# Side-chain changes in a minibinder against a rubrerythrin-domain protein

Target, a rubrerythrin diiron-binding domain-containing protein from unclassified Elusimicrobiota (possibly one domain of it): MNKADLAQVKEYFKLLSAVETAVGSFYEVCAAYWPEEEVWPALAVEEKRHSETVLAMLACIEAAPENFRLPAPLKGVKALTLFIEGIETNKIKVRSSAYRKLNALAVSADIEKSLIESGYEKLVETADKEYRMALEGILQDNERHEASLSGRLATLKIIK

Starting minibinder, 79 residues: EDEDEEEDEEVAKKIKEYQEAKKKMEKNFEKSEKLLKEELKELGASPEEIEKTLDKYEEFMLEAKMKLFFMFFDLLVAQ

Here is the predicted structure of the unmutated complex.
């Protein structure tokens, strides 16, 4: 990976880490507001760990850039910035009692869908084992998070 | 309590409508990107010109999707 590509990757992964932090913070707000809901506390802890994992993945790239390739310019920097801003707005809505629980669950499910659609597996190409293990962990967690939130939402829509 | 059940049913209905609208929007973005690529080819654009134009279009679509995501929840909550 050349120096210009590495600089791009560094800024992008820092932004992704900030996204994960924002998501975790949103789940903490929901957990505090609806303490009877079991879904949010574990998600909050895991998203904070994902923020650290994204930075660890960046550290793998920085330690041995020759083992990584940027297949295409990274896209969606402004979209990720808007994502953080939207998450912050939604934290305010939960704190101000503007949302019912179903609204917050729906937003949470779509946040996880957006994380999946961010395409973490497509950002760089590598055979580095430490990076690939960290990536696989995030991918599996995001799928599980989305499924758990969608399942809870479906259950509430069915229950009177 | 009955009032809460009616409100949750109304919210659930609106969430379902949002999910359907989001799927339709995503399909429309995919279709429009494909049509843009076809039109550029018919106009004789080089592969490099096509790639550059589609990259800008894709960036615009990512931003639009994110804005619509949060705007839709604002409208549905009616706040």
């Amino acid at each position: 990976m050349n120096k210009a590509d590495l600089a791009q990757v560094k800024e992008y992964f820092k932004l992704l880490s900030a996204v994960e932090t924002a998501v975790g913070s949103f789940y903490e707000v929901c957990a505090a507001y609806w303490p009877e809901e079991e879904v949010w506390p574990a998600l909050a802890v895991e998203e904070k760990r994902h923020s650290e994992t994204v930075l660890a993945m960046l550290a793998c790239i920085e330690a041995a850039p020759e083992n990584f390739r940027l297949p295409a310019p990274l896209k969606g920097v402004k979209a990720l910035t808007l994502f953080i801003e939207g998450i912050e707005t939604n934290k305010i809505k939960v704190r101000s009692s503007a949302y019912r629980k179903l609204n917050a669950l729906a937003v949470s499910a779509d946040i996880e869908k957006s994380l999946i659609e961010s395409g973490y597996e497509k950002l760089v190409e590598t055979a580095d084992k430490e990076y690939r293990m960290a990536l696989e962990g995030i991918l599996q967690d995001n799928e599980r998070h989305e499924a758990s939130l969608s399942g809870r939402l479906a259950t509430l829509k069915i229950i009177k | 309590e009955d009032e809460d059940e009616e409100e949750d049913e109304e919210v659930a209905k609106k969430i379902k409508e949002y999910q359907e609208a989001k799927k339709k929007m995503e399909k429309n973005f995919e279709k429009s990107e494909k049509l843009l690529k076809e039109e550029l080819k018919e106009l004789g654009a080089s592969p490099e010109e096509i790639e550059k134009t589609l990259d800008k279009y894709e960036e615009f679509m990512l931003e639009a999707k994110m804005k619509l995501f949060f705007m839709f929840f604002d409208l549905l909550v009616a706040q």

The binder presents two helices. Helix 1 meets the target around R100, L102, A106, D110 and K157. Helix 2 runs from the target's K75 loop, across a nonpolar patch formed by L82, F83 and G86, toward K93 and V107.

Each mutant changes one binder residue and is compared with the reference, the best design so far, which is initially the starting sequence. All structures and binding effects here come from computation and would need testing in the laboratory.

## M66V

M66V in helix 2 is predicted to be tolerated, with no clear gain. Methionine lies against the target's L82 and F83; valine keeps these partners and also meets A79. Either nonpolar side chain appears to suit the patch, and the reference retains methionine.

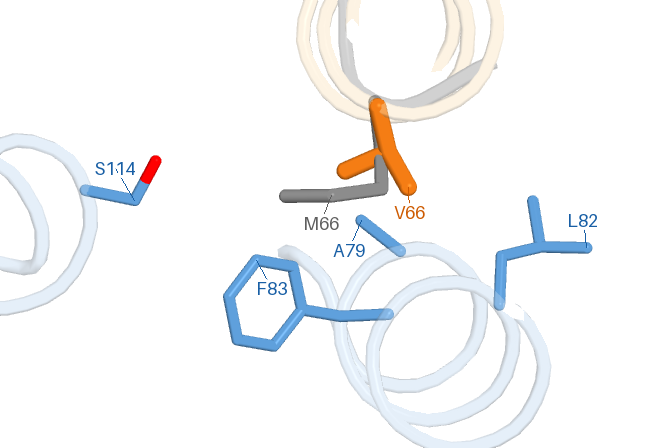
M66V beside target A79, L82, F83 and S114, with the old side chain gray, the new one orange and target residues blue. Throughout, dashed lines are the polar contacts of just the one model drawn; a bond that most other predictions lack is treated as absent in the text.

## E7D

With E7D in helix 1, predicted affinity falls. Aspartate is one methylene shorter than glutamate, yet it still rests against the target's R100 and forms a salt bridge with it. The contacts leave the decline unexplained, and E7 stays.

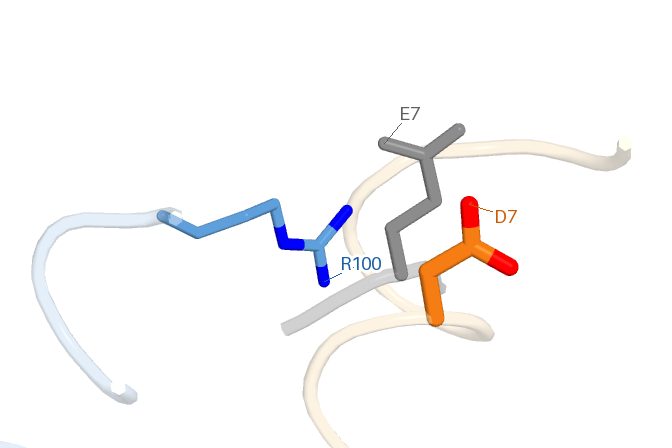
E7D and target R100.

## E59H

The modelled interface deteriorates sharply with E59H. In the reference, this helix 2 glutamate lies along the target's K75 and hydrogen-bonds to the backbone of G76. The mutant cannot be placed reliably on the target, so its contacts are unknown. A neutral ring may be a poor substitute for a carboxylate beside this lysine-bearing loop. The change is discarded.

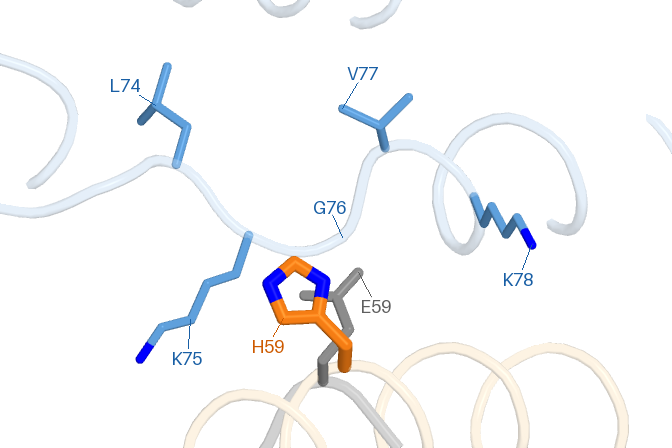
E59H with target L74, K75, G76, V77 and K78.

## K67F

The K67F mutant is expected to be a weaker binder. Lysine in helix 2 touches the target's L82, presumably through its hydrocarbon stem, whereas phenylalanine finds no consistent partner. Binder L62 also loses touch with target K75, although new contacts form elsewhere. Added hydrophobicity seems of little use when the ring does not settle against the target, and lysine remains.

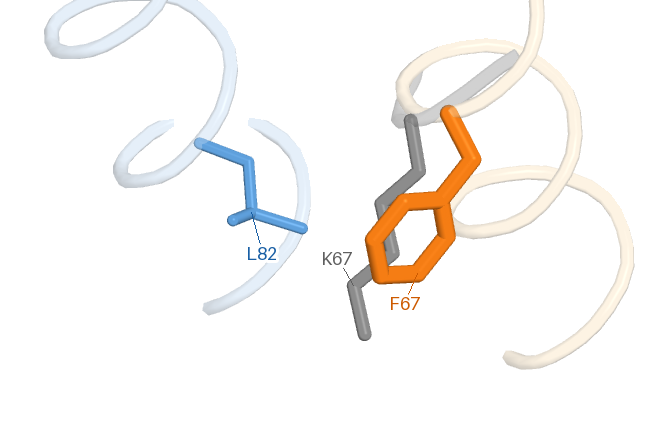
K67F next to target L82.

## D8A

Predicted affinity rises substantially with D8A in helix 1. Aspartate forms a salt bridge with the target's R100; alanine gives this up and sits against K157 as the binder shifts position. Binder E7 now reaches target L102, binder E63 meets target L82, and binder K22 switches its salt bridge from target D110 to E117.

The small, helix-favoring alanine may allow a better overall fit, though the gain cannot be assigned to any one contact. D8A is carried forward in the new reference.

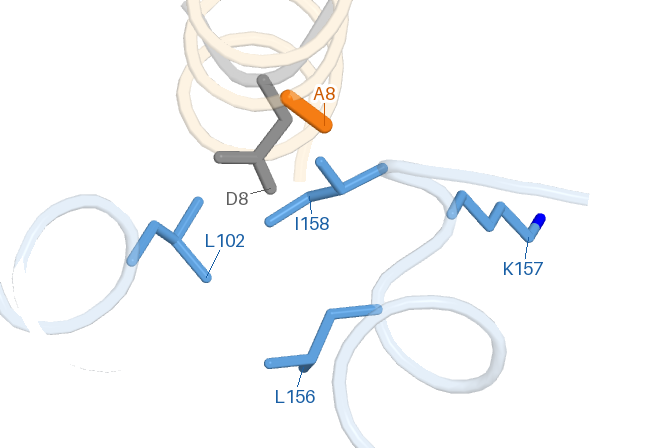
D8A near target L102, L156, K157 and I158, with the old binder laid onto the new pose.

## V77T

V77T, near the end of helix 2, leaves predicted affinity essentially unchanged. Threonine has valine's branched shape, with a hydroxyl in place of a methyl. It preserves contact with the target's A98 and Y99 and also touches K93, suggesting that some polarity is acceptable here. The reference keeps valine.

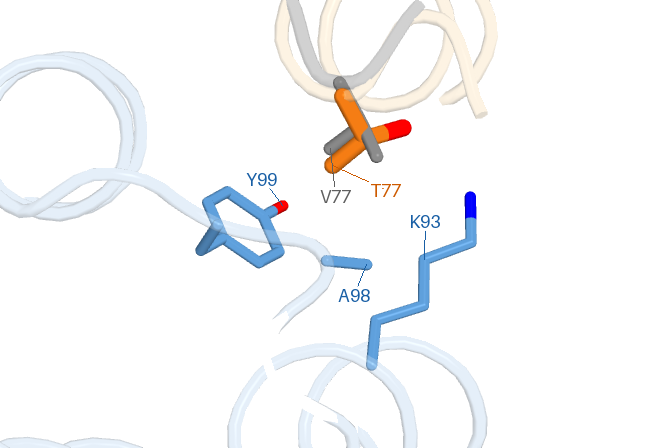
V77T with target K93, A98 and Y99.

## D55E

D55E in helix 2 is predicted to be neutral. Aspartate leans on the target's K75 and pairs with its charge, while the longer glutamate only grazes P73. That salt bridge appears dispensable, perhaps because binder E58 also pairs with K75 in the reference. The change is not adopted.

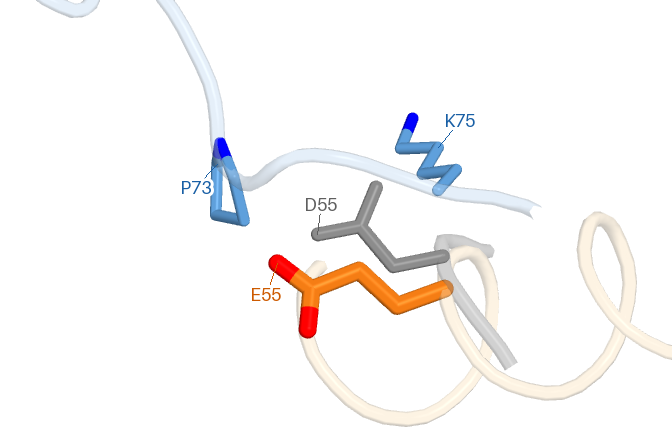
D55E near target P73 and K75.

## D74R

D74R is predicted to be severely damaging. The helix 2 aspartate forms a salt bridge with the target's K93, and with arginine no dependable binding arrangement emerges. Reversing the charge plausibly turns attraction into repulsion, and the extra bulk may contribute. D74 is retained.

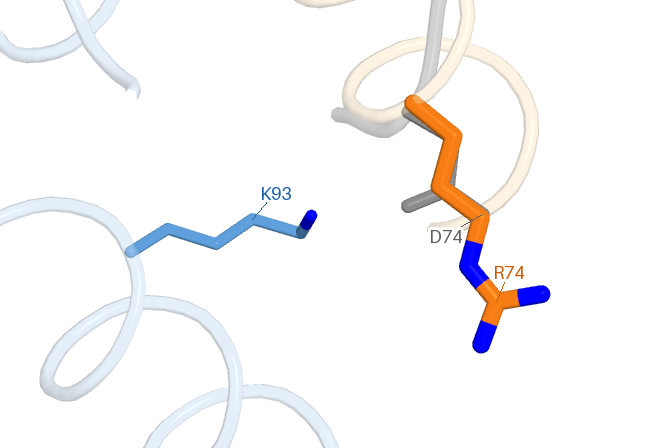
D74R and target K93.

## V77Y

The modelled interface deteriorates with V77Y. Valine rests against the target's A98 and Y99. Tyrosine leaves A98, keeps Y99, extends to N103, A106 and V107, and hydrogen-bonds to D110. Meanwhile, binder L76 loses its backbone hydrogen bond to target N103, and binder F72 loses contact with target D110.

Since threonine is tolerated, size is the likelier problem: the ring seems to make its contacts at its neighbors' expense. Valine stays.

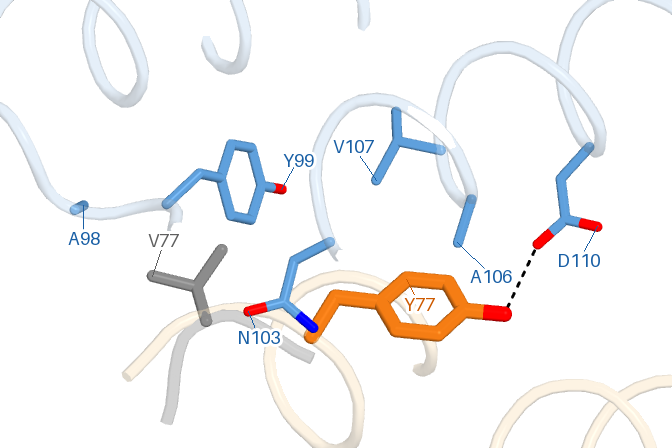
V77Y among target A98, Y99, N103, A106, V107 and D110.

## E7I

Predicted affinity holds roughly steady with E7I. In the present reference, glutamate touches the target's R100 and L102, while isoleucine touches only R100. A negative charge therefore seems unnecessary here, which makes the earlier decline with aspartate, before D8A, hard to attribute to charge pairing. The reference is unchanged.

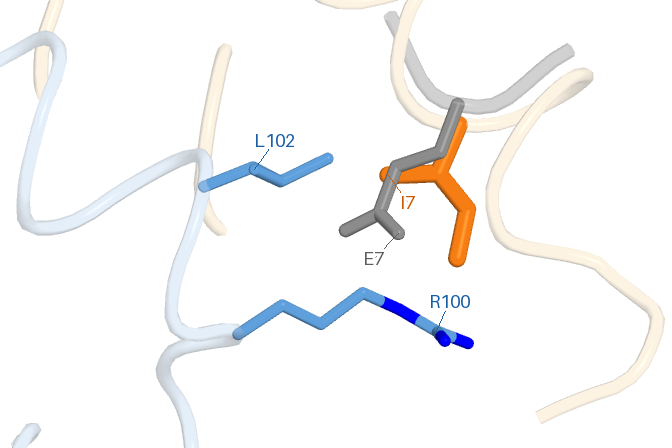
E7I beside target R100 and L102.

## F70M

The F70M mutant is expected to be a much weaker binder. The helix 2 phenylalanine covers the target's F83, G86 and I87, where glycine's lack of a side chain leaves room for a ring. Methionine merely brushes L82 and G86, and binder F69 and F73 lose contact with target S114 and I111, respectively. A flexible chain apparently cannot fill this space as the flat ring does, so the change is dropped.

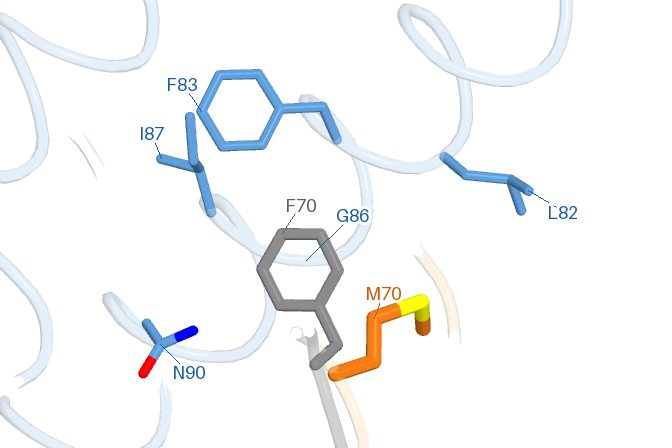
F70M with target L82, F83, G86, I87 and N90.

## F70Y

With F70Y, predicted affinity falls steeply. Tyrosine still touches the target's G86 and hydrogen-bonds to the backbone of L82 and G86, but it loses phenylalanine's contacts with F83 and I87. Accommodating the hydroxyl probably draws the ring off its nonpolar seat. Together with methionine, this suggests that neither hydrophobicity nor aromaticity alone suffices. F70 remains.

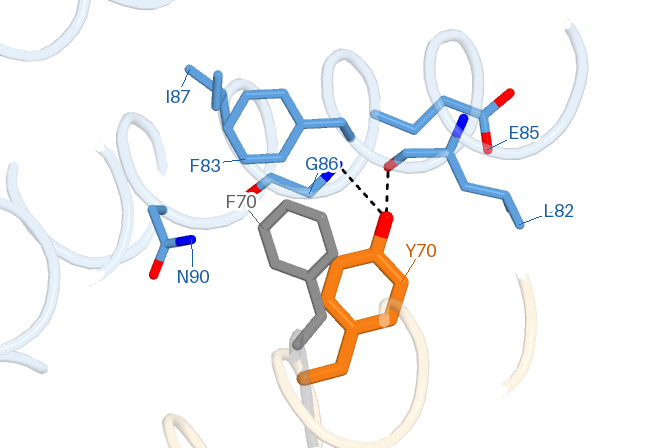
F70Y with target L82, F83, E85, G86, I87 and N90.

## F69R

F69R in helix 2 is predicted to be advantageous. Phenylalanine contacts the target's F83, D110, I111 and S114, a partly nonpolar and partly polar surface. Arginine gives up I111 and S114, keeps F83, and forms salt bridges with D110 and E117. Its hydrocarbon stem and charged tip seem better matched to this boundary between a hydrophobic patch and an acidic one. The mutant, carrying D8A and F69R, becomes the reference.

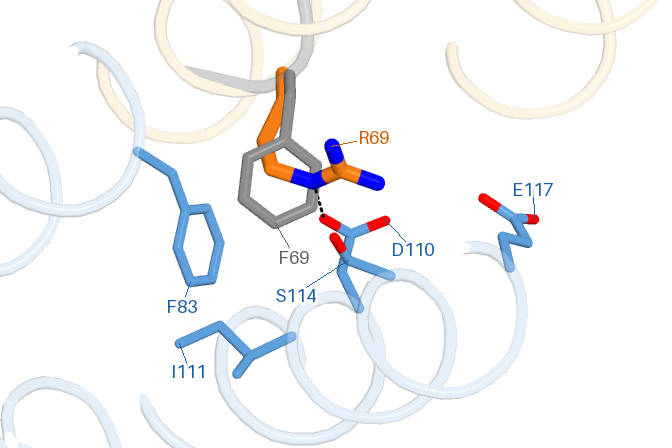
F69R among target F83, D110, I111, S114 and E117.

## E10D

E10D makes no appreciable difference to the modelled interface. Neither acid at this helix 1 position has a lasting contact with the target, which probably explains why shortening the side chain matters so little. Glutamate is kept.

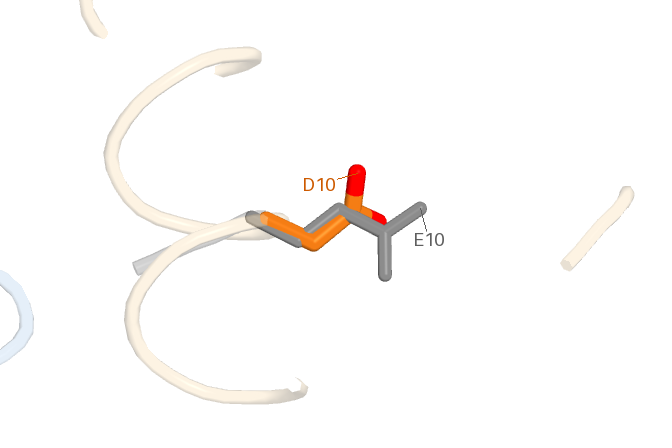
E10D, with no target residue close enough to be drawn.

## D55M

D55M is predicted to be tolerated, without a clear benefit. Methionine trades aspartate's contact and salt bridge with the target's K75 for nonpolar contact with P73. As with glutamate, losing the K75 pairing seems to cost little. The reference retains D55.

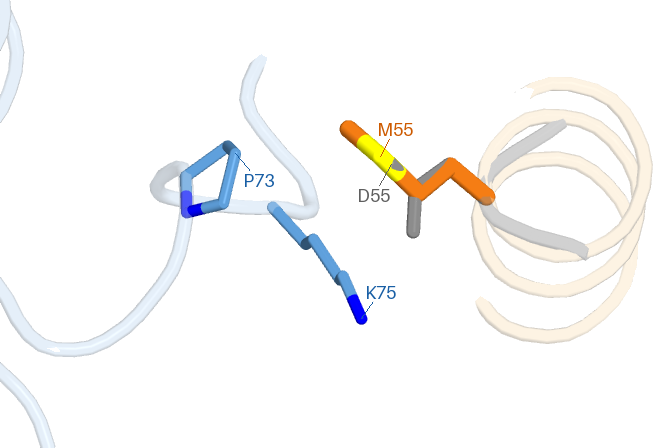
D55M near target P73 and K75.

## E63L

With E63L in helix 2, predicted affinity stays about level. Leucine lies against the target's K78 and L82 just as glutamate does, although binder F70 loses contact with target I87. The position appears to contribute through its carbon atoms more than its charge. The change is not carried forward.

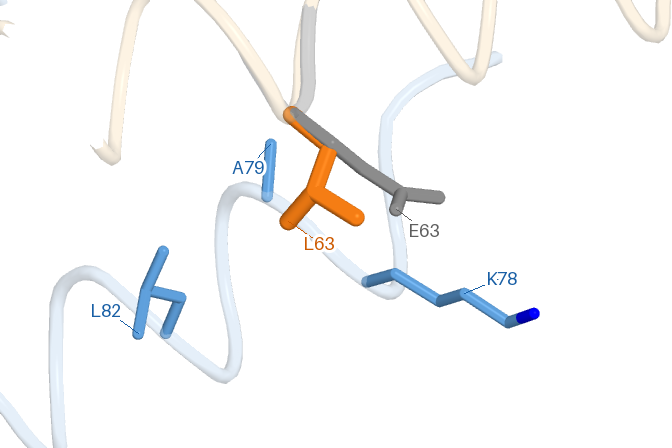
E63L beside target K78, A79 and L82.

## The final design

The best design combines D8A and F69R and is expected to be a much stronger binder than the starting one, with a confidently modelled interface.

Final sequence: EDEDEEEAEEVAKKIKEYQEAKKKMEKNFEKSEKLLKEELKELGASPEEIEKTLDKYEEFMLEAKMKLRFMFFDLLVAQ

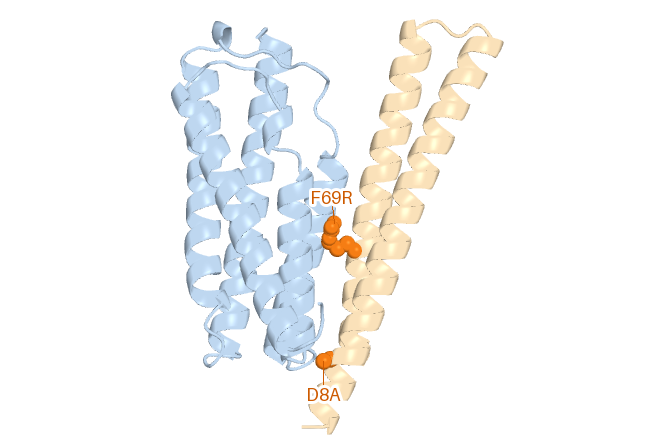
The whole final complex, with the target pale blue, the binder pale orange and the side chains that differ from the start shown as orange spheres.

## What this target wants from a binder

The predictions favor a nonpolar core on helix 2, flanked by complementary charges. Binder position 70 is best served by phenylalanine over target F83, G86 and I87. Alongside it, position 66 accepts methionine or valine, and F73, which is not varied here, covers target V107 and I111.

Around that core, the models prefer glutamate at binder position 59 by the target's K75 loop, aspartate at 74 opposite target K93, and arginine at 69 reaching target D110 and E117. On helix 1, alanine at 8 is strongly favored over aspartate, despite the lost salt bridge. Position 77 suits a compact, branched side chain, while positions 10, 55 and 63 tolerate the changes tried.

The predictions argue against methionine or tyrosine at binder position 70, histidine at 59, arginine at 74, phenylalanine at 67, tyrosine at 77 and aspartate at 7. More generally, they favor preserving the fit of the nonpolar core and its neighbors over adding a hydrogen bond or a larger side chain that disturbs it.